Client: The target is an ACT domain-containing protein from Pseudomonadota.

Target sequence: MPAISNLPTLLAAMAPVLRPGVFVFCEMPELDGPTLAELSPVVVVQEGEAVTVVVSQDVAVAHGLTFGPAMRMISLTVHSALEAVGLTAAFATALAEAGVGANVVAGSRHDHIFVPEHQAEEAMTALKALQARSRG

Starting nanobody: QVQLAETGGGLVQPGGARTLSCAASESILSILVMGWYRQAPGKPRELVAEIWSFGVINYGDSLKGRFTISRDNAANTVNLQMNNLAPEDTALYYCNAFKITAKGPGDYWGQGTQVTVSS

In silico complex, binder last:
Amino acid sequence: MPAISNLPTLLAAMAPVLRPGVFVFCEMPELDGPTLAELSPVVVVQEGEAVTVVVSQDVAVAHGLTFGPAMRMISLTVHSALEAVGLTAAFATALAEAGVGANVVAGSRHDHIFVPEHQAEEAMTALKALQARSRG
Amino acid sequence: QVQLAETGGGLVQPGGARTLSCAASESILSILVMGWYRQAPGKPRELVAEIWSFGVINYGDSLKGRFTISRDNAANTVNLQMNNLAPEDTALYYCNAFKITAKGPGDYWGQGTQVTVSS
Repeated sequence: MPAISNLPTLLAAMAPVLRPGVFVFCEMPELDGPTLAELSPVVVVQEGEAVTVVVSQDVAVAHGLTFGPAMRMISLTVHSALEAVGLTAAFATALAEAGVGANVVAGSRHDHIFVPEHQAEEAMTALKALQARSRG
Repeated sequence: QVQLAETGGGLVQPGGARTLSCAASESILSILVMGWYRQAPGKPRELVAEIWSFGVINYGDSLKGRFTISRDNAANTVNLQMNNLAPEDTALYYCNAFKITAKGPGDYWGQGTQVTVSS
């Protein structure tokens, strides 16, 4: 399906978008249906002993949740298959080299990257440079 | 900051082989991706081959199978083995290094080395 030879095509098309809003990671002992509806999380991970949710910071504050550092969400708009090879390695390595902590979540259509709020500009610069190199 | 020096160019006969070498002024292990591009007269510059720090290799569409890119960590070089050369491979071959640091991206090019395939 995807091949390593397609990496330049994926990078050229990946078009990073900095989503509005500030997000935080919260750990909850459990998550029921009504709470899920109230929180409207962008990410839910069932970890067995607890549930991780990623929600807007405003929502976390309004519901009195304990949360980690403020994050921004960057979405890669290219439709990448879950079995694609090399795309994640490329952008994760580029972000690491730029000194940016990256928290990657793969969706069925797009990859999403959560970065510290204070590093969002550096992250976007690194990703856009990676894309620009591949378009050239 | 990254200086690149290409060697190995010259005149070669059709069907022949040649290895290009690109030496870098800093460790090639610290560079995100290095590669070879070429530009023939009257044509745009095109990717020949690239190798990423994490080991992924990509080749230009029309060049796969005849050309091989590799790293030589001991010599601190990125090498391009070219086999079965034909006149259409005549071009100026450039080494490229692309690096990202906390201070931003850097895109570095060598001066180029000429490969001429004579009839």

Consultant: The structures, and whether each swap strengthens, weakens or maintains binding, are computed rather than measured.

Client: Numbering sequentially along each chain, the first trial is p.Phe54Val/p.Ala102Ile. What happens?

Consultant: Predicted affinity decreases sharply. In the parent, CDR2's Phe54 lies against the target's helical Ala89, Ala90 and Thr93, while CDR3's Ala102 only grazes the target. The variant cannot be placed reliably. Alanines offer little to reach for, so valine may be too short, though either swap could be responsible.

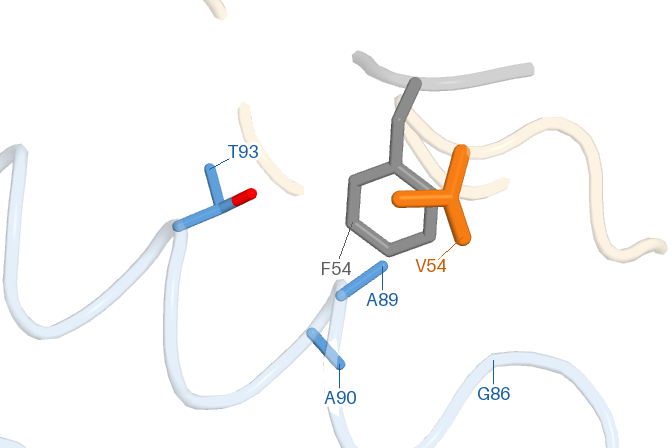
The p.Phe54Val swap near target Ala89, Ala90 and Thr93, with the old side chain gray, the new one orange and target residues blue. These views use one predicted model apiece and draw its polar contacts as dashes; only those that persist from model to model count as bonds in the text.

Client: What about p.Trp52Phe/p.Ser53Gln, both in CDR2?

Consultant: That pair is expected to hurt badly. The parent's Trp52 covers a hydrophobic patch of target Leu7, Leu11, Ala90 and Leu130, and its Ser53 brushes target Thr93. No dependable complex emerges. Phenylalanine may underfill the patch, or the longer glutamine may crowd its edge.

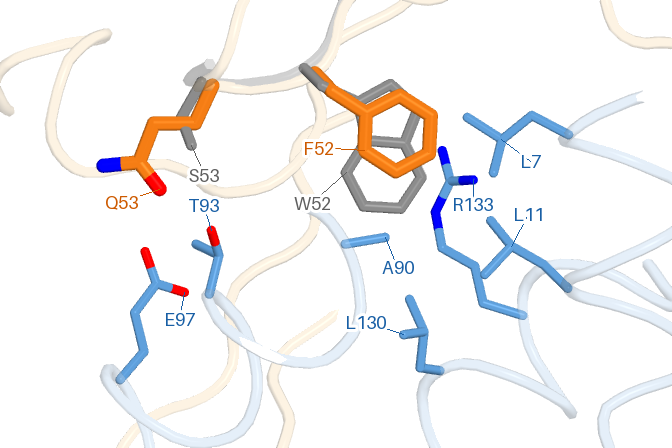
The p.Trp52Phe/p.Ser53Gln swaps with target Leu7, Leu11, Ala90, Thr93 and Leu130.

Client: And p.Leu32Asn/p.Asn58Trp/p.Phe98Asp, one in each CDR?

Consultant: By the model, this variant is far less likely to bind, and its position is uncertain. In the parent, Leu32 meets target Thr93 and Ala94, Asn58 meets target Pro8, and Phe98 meets target Ala129, Leu130 and Arg133. Making two hydrophobic contacts polar is a plausible cost, as is tryptophan's bulk.

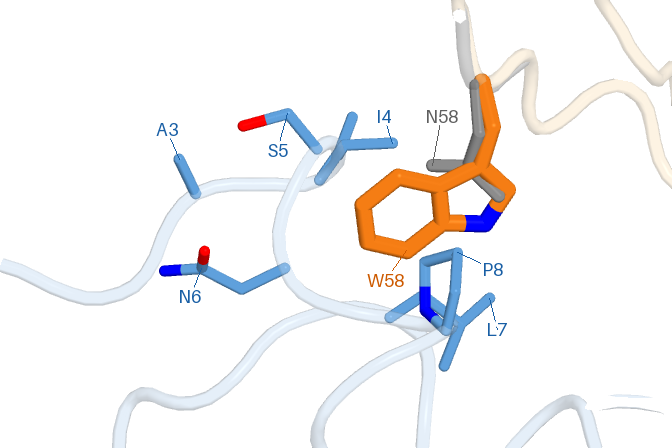
The p.Asn58Trp swap, overlaid on the parent's pose, near target Asn6, Leu7 and Pro8.

Client: How does p.Trp52Tyr/p.Val56Tyr fare?

Consultant: Predicted binding is improved, and this becomes the parent. In CDR2, Val56 hardly reached target Leu7, whereas Tyr56 rests against it and hydrogen-bonds to its backbone. Binder Tyr52 keeps target Leu7 and Leu11 but gives up Ala90 and Leu130. Binder Phe54 trades target Thr93 for Leu7, and the binder's Leu32 and Phe98 each lose some packing. Enclosing target Leu7 with aromatic rings may outweigh those losses.

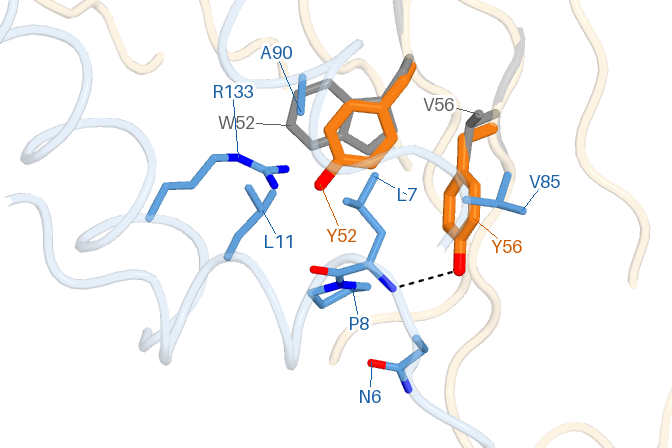
The p.Trp52Tyr/p.Val56Tyr swaps with target Leu7, Pro8, Leu11 and Ala90.

Client: What does p.Tyr52Leu/p.Tyr56Asp do to that parent?

Consultant: It is expected to reduce affinity greatly. Both tyrosines around target Leu7 are gone, and no trustworthy arrangement is found. Leucine offers less surface than a ring, and aspartate probably puts a charge beside a nonpolar patch.

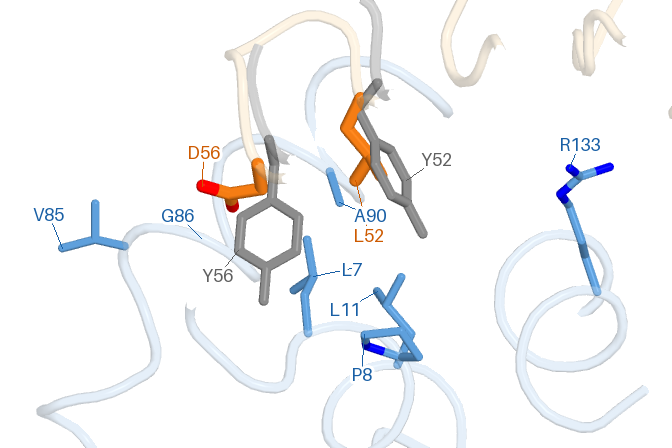
The p.Tyr52Leu/p.Tyr56Asp swaps beside target Leu7, Pro8 and Leu11.

Client: Next is p.Leu32His/p.Phe98Leu/p.Ile100Leu.

Consultant: Predicted binding is much reduced. The parent sets Leu32 against target Thr93, Phe98 against target Ala129 and Arg133, and CDR3's Ile100 against target Ala94 and Ala98. The new contacts cannot be read with confidence. Histidine may be too polar, or these helical surfaces may need shapes that leucine cannot supply.

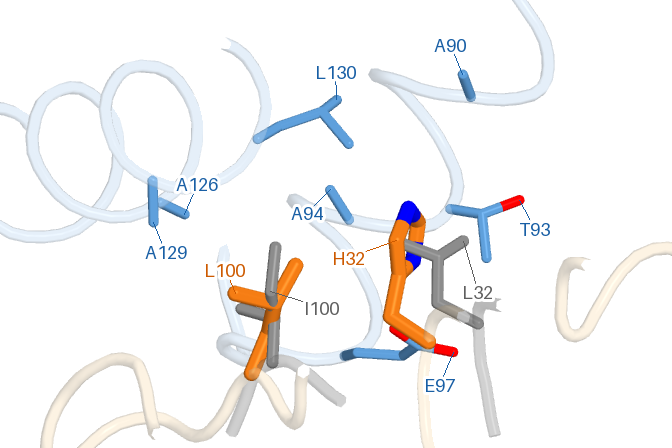
The p.Leu32His/p.Ile100Leu swaps with target Thr93, Ala94, Glu97 and Ala126.

Client: What comes of p.Tyr52His/p.Thr101Val?

Consultant: Predicted affinity falls steeply, with no credible binding geometry. Binder Thr101 in CDR3 only skims target Glu97 and Ala98, so suspicion falls more on binder position 52, where a smaller, more polar ring would face target Leu7 and Leu11.

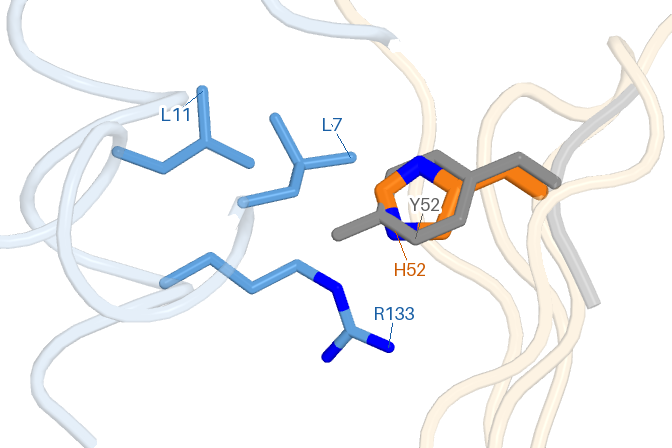
The p.Tyr52His swap with target Leu7, Leu11 and Arg133.

Client: And p.Val33Ile/p.Tyr56Ala?

Consultant: This is expected to hurt. In CDR1, Ile33 leans on target Arg133 just as valine did. Binder Ala56, however, scarcely reaches target Leu7 and lacks the tyrosine's hydrogen bond, which makes it the likelier cause.

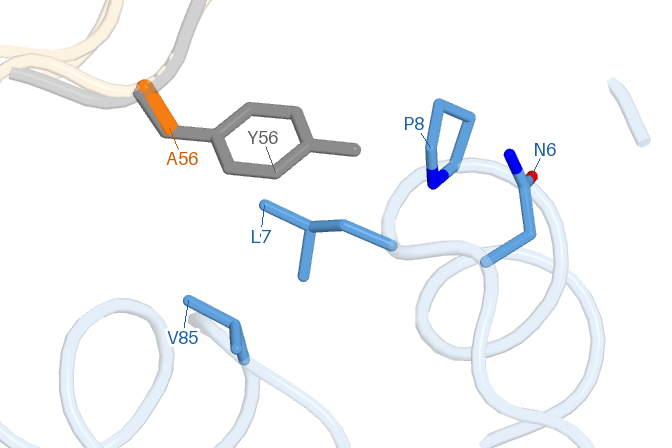
The p.Tyr56Ala swap near target Asn6, Leu7, Pro8 and Val85.

Client: How about p.Tyr56Phe/p.Phe98Trp?

Consultant: Predicted binding is essentially unchanged, so the parent stays. Binder Phe56 loses the hydrogen bond but covers target Leu7 and Pro8. Binder Trp98 keeps target Ala129 and Arg133 and adds Leu130, while binder Leu32 and Ile100 gain backbone hydrogen bonds with target Glu97. Other aromatic rings seem acceptable here, though gains and losses may be cancelling.

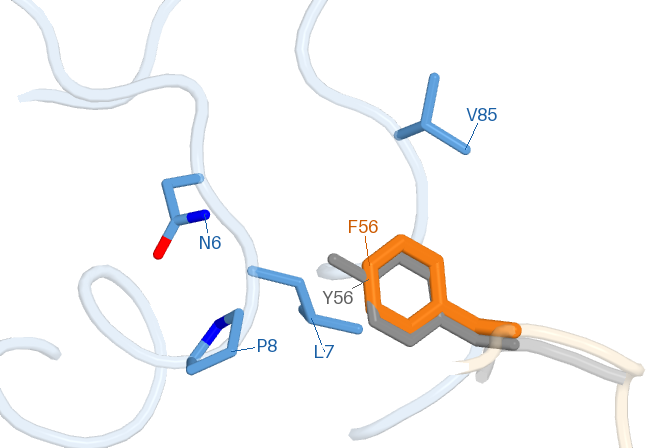
The p.Tyr56Phe swap near target Asn6, Leu7, Pro8 and Val85.

Client: What happens with p.Glu50His/p.Tyr56Phe?

Consultant: The model finds binding far less likely and settles on no reliable complex. The parent's Glu50, in CDR2, forms a salt bridge with target Arg133, which histidine cannot reproduce. Since binder Phe56 is tolerated in the previous trial, losing the negative charge is probably the main cost.

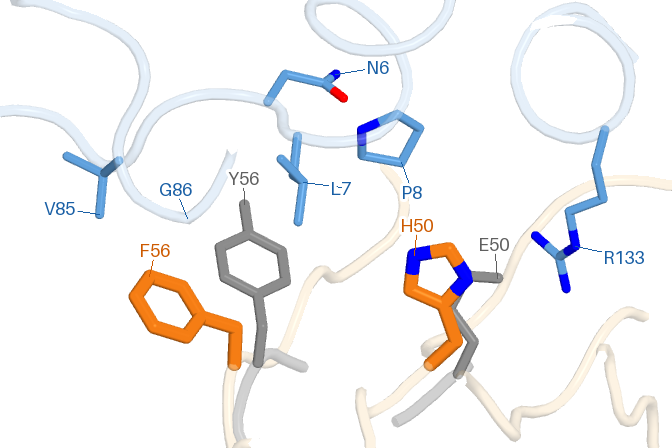
The p.Glu50His/p.Tyr56Phe swaps with target Leu7, Pro8 and Arg133.

Client: And p.Tyr56Ala/p.Thr101Ser/p.Ala102Arg?

Consultant: Predicted affinity holds about level, and the parent is kept. Binder positions 52, 54 and 56 all lose their packing against target Leu7, and binder Ser101 and Arg102 touch the target only lightly. However, the binder's Leu32, Phe98 and Ile100 pick up target Ala94, Leu130 and Glu97, respectively. Closer contact with those helices may offset the missing tyrosine.

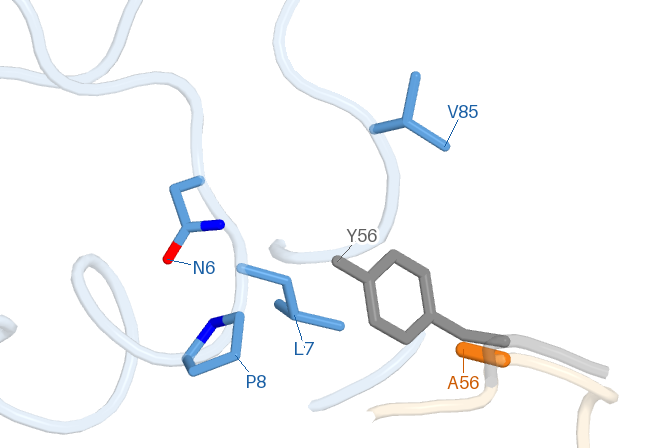
The p.Tyr56Ala swap beside target Leu7, Pro8 and Val85.

Client: What of p.Tyr52Trp/p.Thr101Ser/p.Ala102Pro/p.Asp107Glu?

Consultant: Predicted affinity increases, and all four swaps pass into the new parent. Binder Trp52 covers target Leu11, Ala90 and Leu130, though it and binder Phe54 let go of target Leu7. In CDR3, Ser101 and Pro102 remain marginal, and Glu107 just reaches target Arg133, where aspartate had no stable contact. The helix contacts gained in the previous trial, which shares Ser101, appear again. Proline may also steady the loop, but no swap can be credited alone.

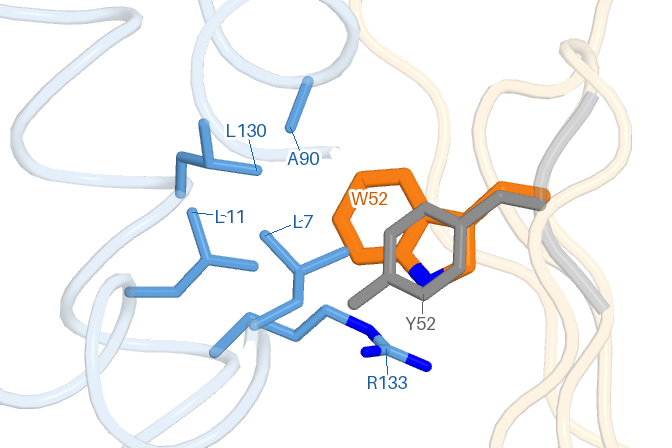
The p.Tyr52Trp swap with target Leu7, Leu11, Ala90 and Leu130.

Client: From there, what does p.Tyr56Val/p.Pro102Arg do?

Consultant: It is expected to reduce affinity. Binder Arg102 gains a backbone-to-backbone hydrogen bond with target Glu97 and lies against Gly99, while binder Asn96 bonds to target Arg133. Yet binder Val56 only brushes target Leu7, and the additions apparently fail to make up for the lost ring, the lost proline, or both.

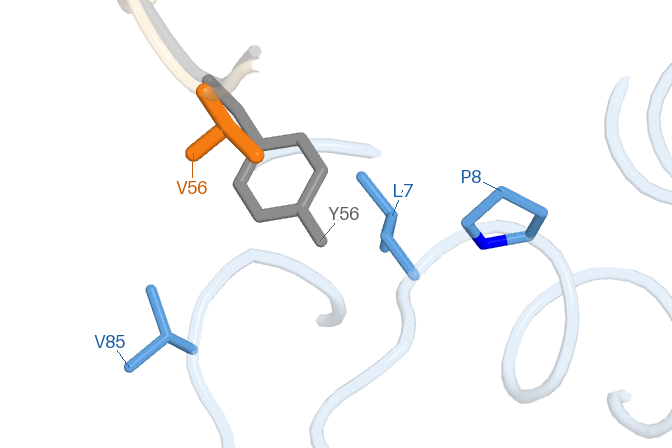
The p.Tyr56Val swap near target Leu7, Pro8 and Val85.

Client: How does p.Ser53Lys/p.Phe98Asn turn out?

Consultant: Predicted binding is severely reduced, and the variant has no convincing placement. The parent's Phe98 spans target Ala129, Leu130 and Arg133, a surface that small, polar asparagine is unlikely to cover. Lysine may also fit poorly where binder Ser53 just met target Thr93.

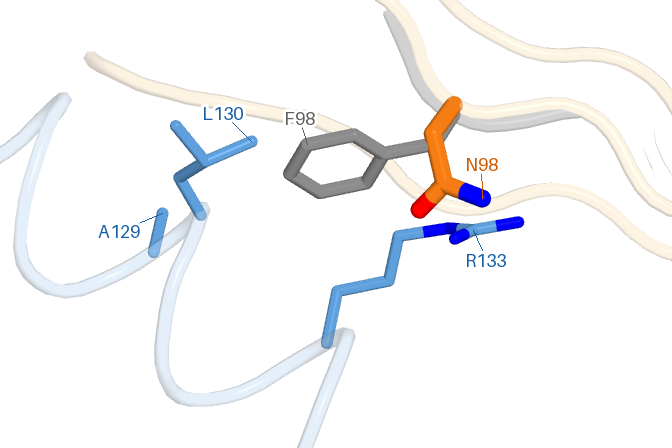
The p.Phe98Asn swap, overlaid on the parent's pose, with target Ala129, Leu130 and Arg133.

Client: And p.Leu32Ile/p.Asn96Tyr?

Consultant: This variant is less likely to bind, by the model. Binder Ile32 keeps leucine's contacts with target Thr93 and Ala94. In CDR3, Tyr96 hydrogen-bonds to target Arg133, which asparagine only grazed, while binder Ile100 loses target Ala126. These contacts do not clearly explain the decline.

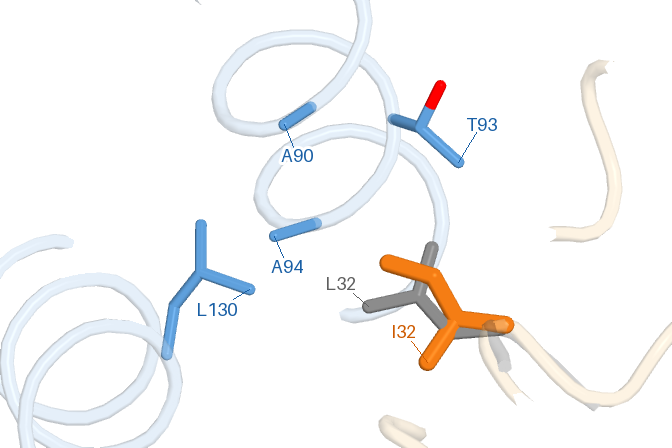
The p.Leu32Ile swap with target Ala90, Thr93, Ala94 and Leu130.

Client: What about p.Ile100Tyr/p.Pro102Tyr?

Consultant: Predicted affinity drops a long way. Binder Tyr100 retains isoleucine's contacts and adds hydrogen bonds to the backbone of target Ala126 and Leu130, and binder Asn96 bonds to target Arg133. Binder Tyr102 loses proline's light touch on the target. The contacts alone do not account for this, but the larger rings might strain CDR3.

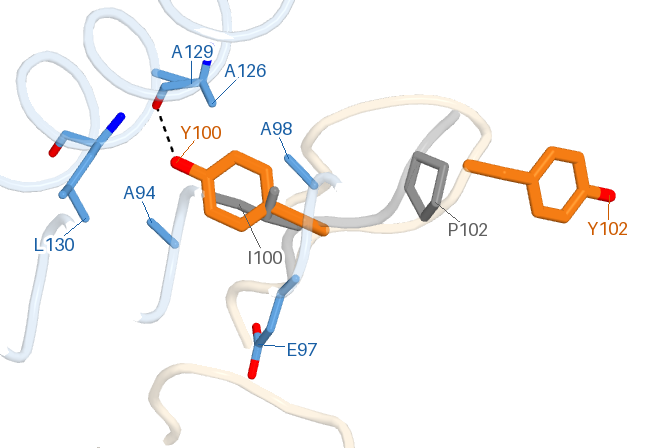
The p.Ile100Tyr/p.Pro102Tyr swaps with target Ala94, Glu97, Ala98, Ala126 and Leu130.

Client: Next is p.Phe54Leu/p.Tyr56His.

Consultant: The pair is expected to hurt greatly. Binder Leu54 only skims target Ala89 and Thr93, where phenylalanine sat against Ala89 and Ala90. Binder His56 still meets target Leu7, and binder Asn96 gains its bond to target Arg133. Together with the first trial, this suggests that binder position 54 needs a ring's reach, though neither trial isolates it.

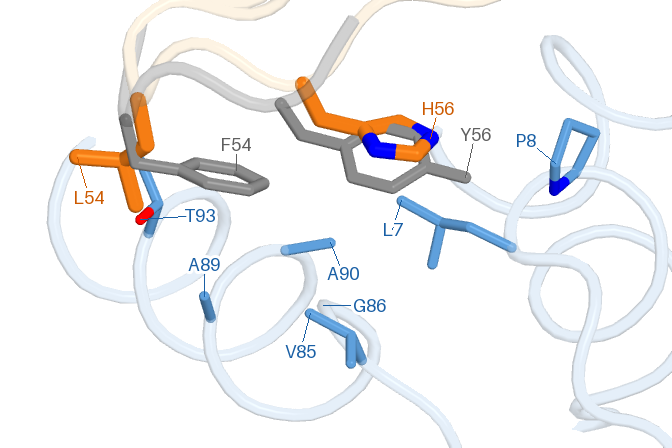
The p.Phe54Leu/p.Tyr56His swaps with target Leu7, Ala89, Ala90 and Thr93.

Client: And p.Leu32Ile/p.Val33Ile/p.Trp52Tyr?

Consultant: These are expected to enhance affinity, and they are carried forward. Binder Ile32 keeps target Thr93 and Ala94, and binder Ile33 keeps target Arg133. Binder Tyr52 exchanges target Ala90 and Leu130 for Leu7, which binder Phe54 also regains. Binder Asn96 bonds to target Arg133, while binder Ile100 loses target Ala126. Each isoleucine appears earlier in a losing pair, and the reverse swap at 52 in a winning set, so the benefit may depend on the combination.

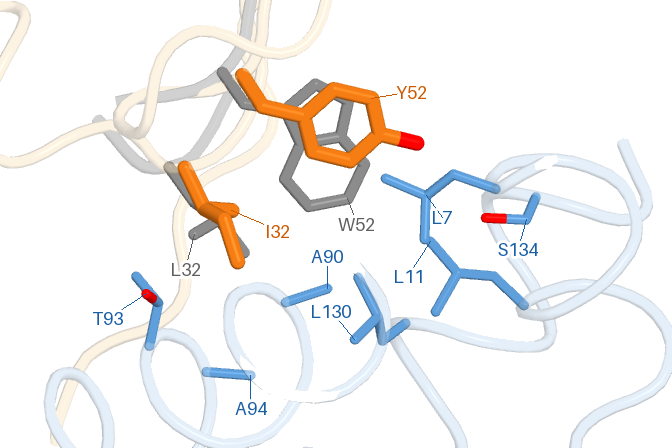
The p.Leu32Ile/p.Trp52Tyr swaps with target Leu7, Leu11, Thr93 and Ala94.

Client: Which design is best overall?

Consultant: The one from that trial: QVQLAETGGGLVQPGGARTLSCAASESILSIIIMGWYRQAPGKPRELVAEIYSFGYINYGDSLKGRFTISRDNAANTVNLQMNNLAPEDTALYYCNAFKISPKGPGEYWGQGTQVTVSS

It differs from the start by p.Leu32Ile/p.Val33Ile/p.Trp52Tyr/p.Val56Tyr/p.Thr101Ser/p.Ala102Pro/p.Asp107Glu. Predicted binding is greatly improved, with moderate confidence in the modelled interface.

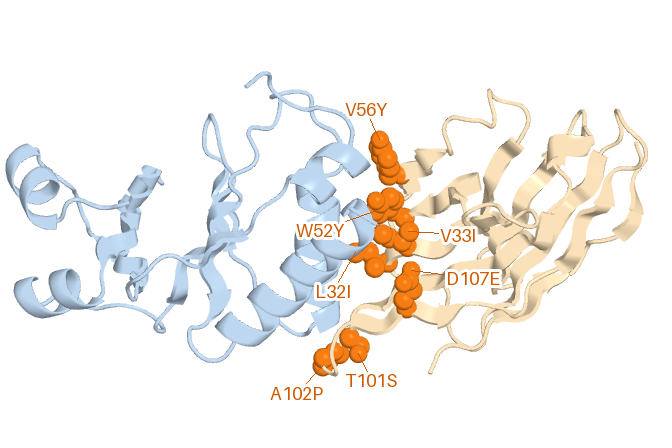
The whole final complex, with the target pale blue, the binder pale orange and side chains that differ from the start as orange spheres.

Client: So what does this target want from a binder?

Consultant: The predictions favor an aromatic CDR2 around target Leu7, Leu11, Ala89 and Ala90: tyrosine or tryptophan at binder position 52, phenylalanine at 54 and preferably tyrosine at 56. They also favor keeping binder Glu50 paired with target Arg133. Against the target's alanine-rich helices, they favor branched hydrophobic side chains at binder positions 32 and 33, a large aromatic at 98 and isoleucine at 100. Binder positions 101 and 102 seem more permissive, with serine and proline in the best design.

Swaps to avoid, with the caution that all come in combinations, are those that remove the charge at binder position 50, put phenylalanine, leucine or histidine at 52, shrink 54 or 98, make 32 polar, or place tyrosines at 96, 100 or 102. Extra hydrogen bonds alone are a poor guide, since several variants gain them while predicted affinity decreases.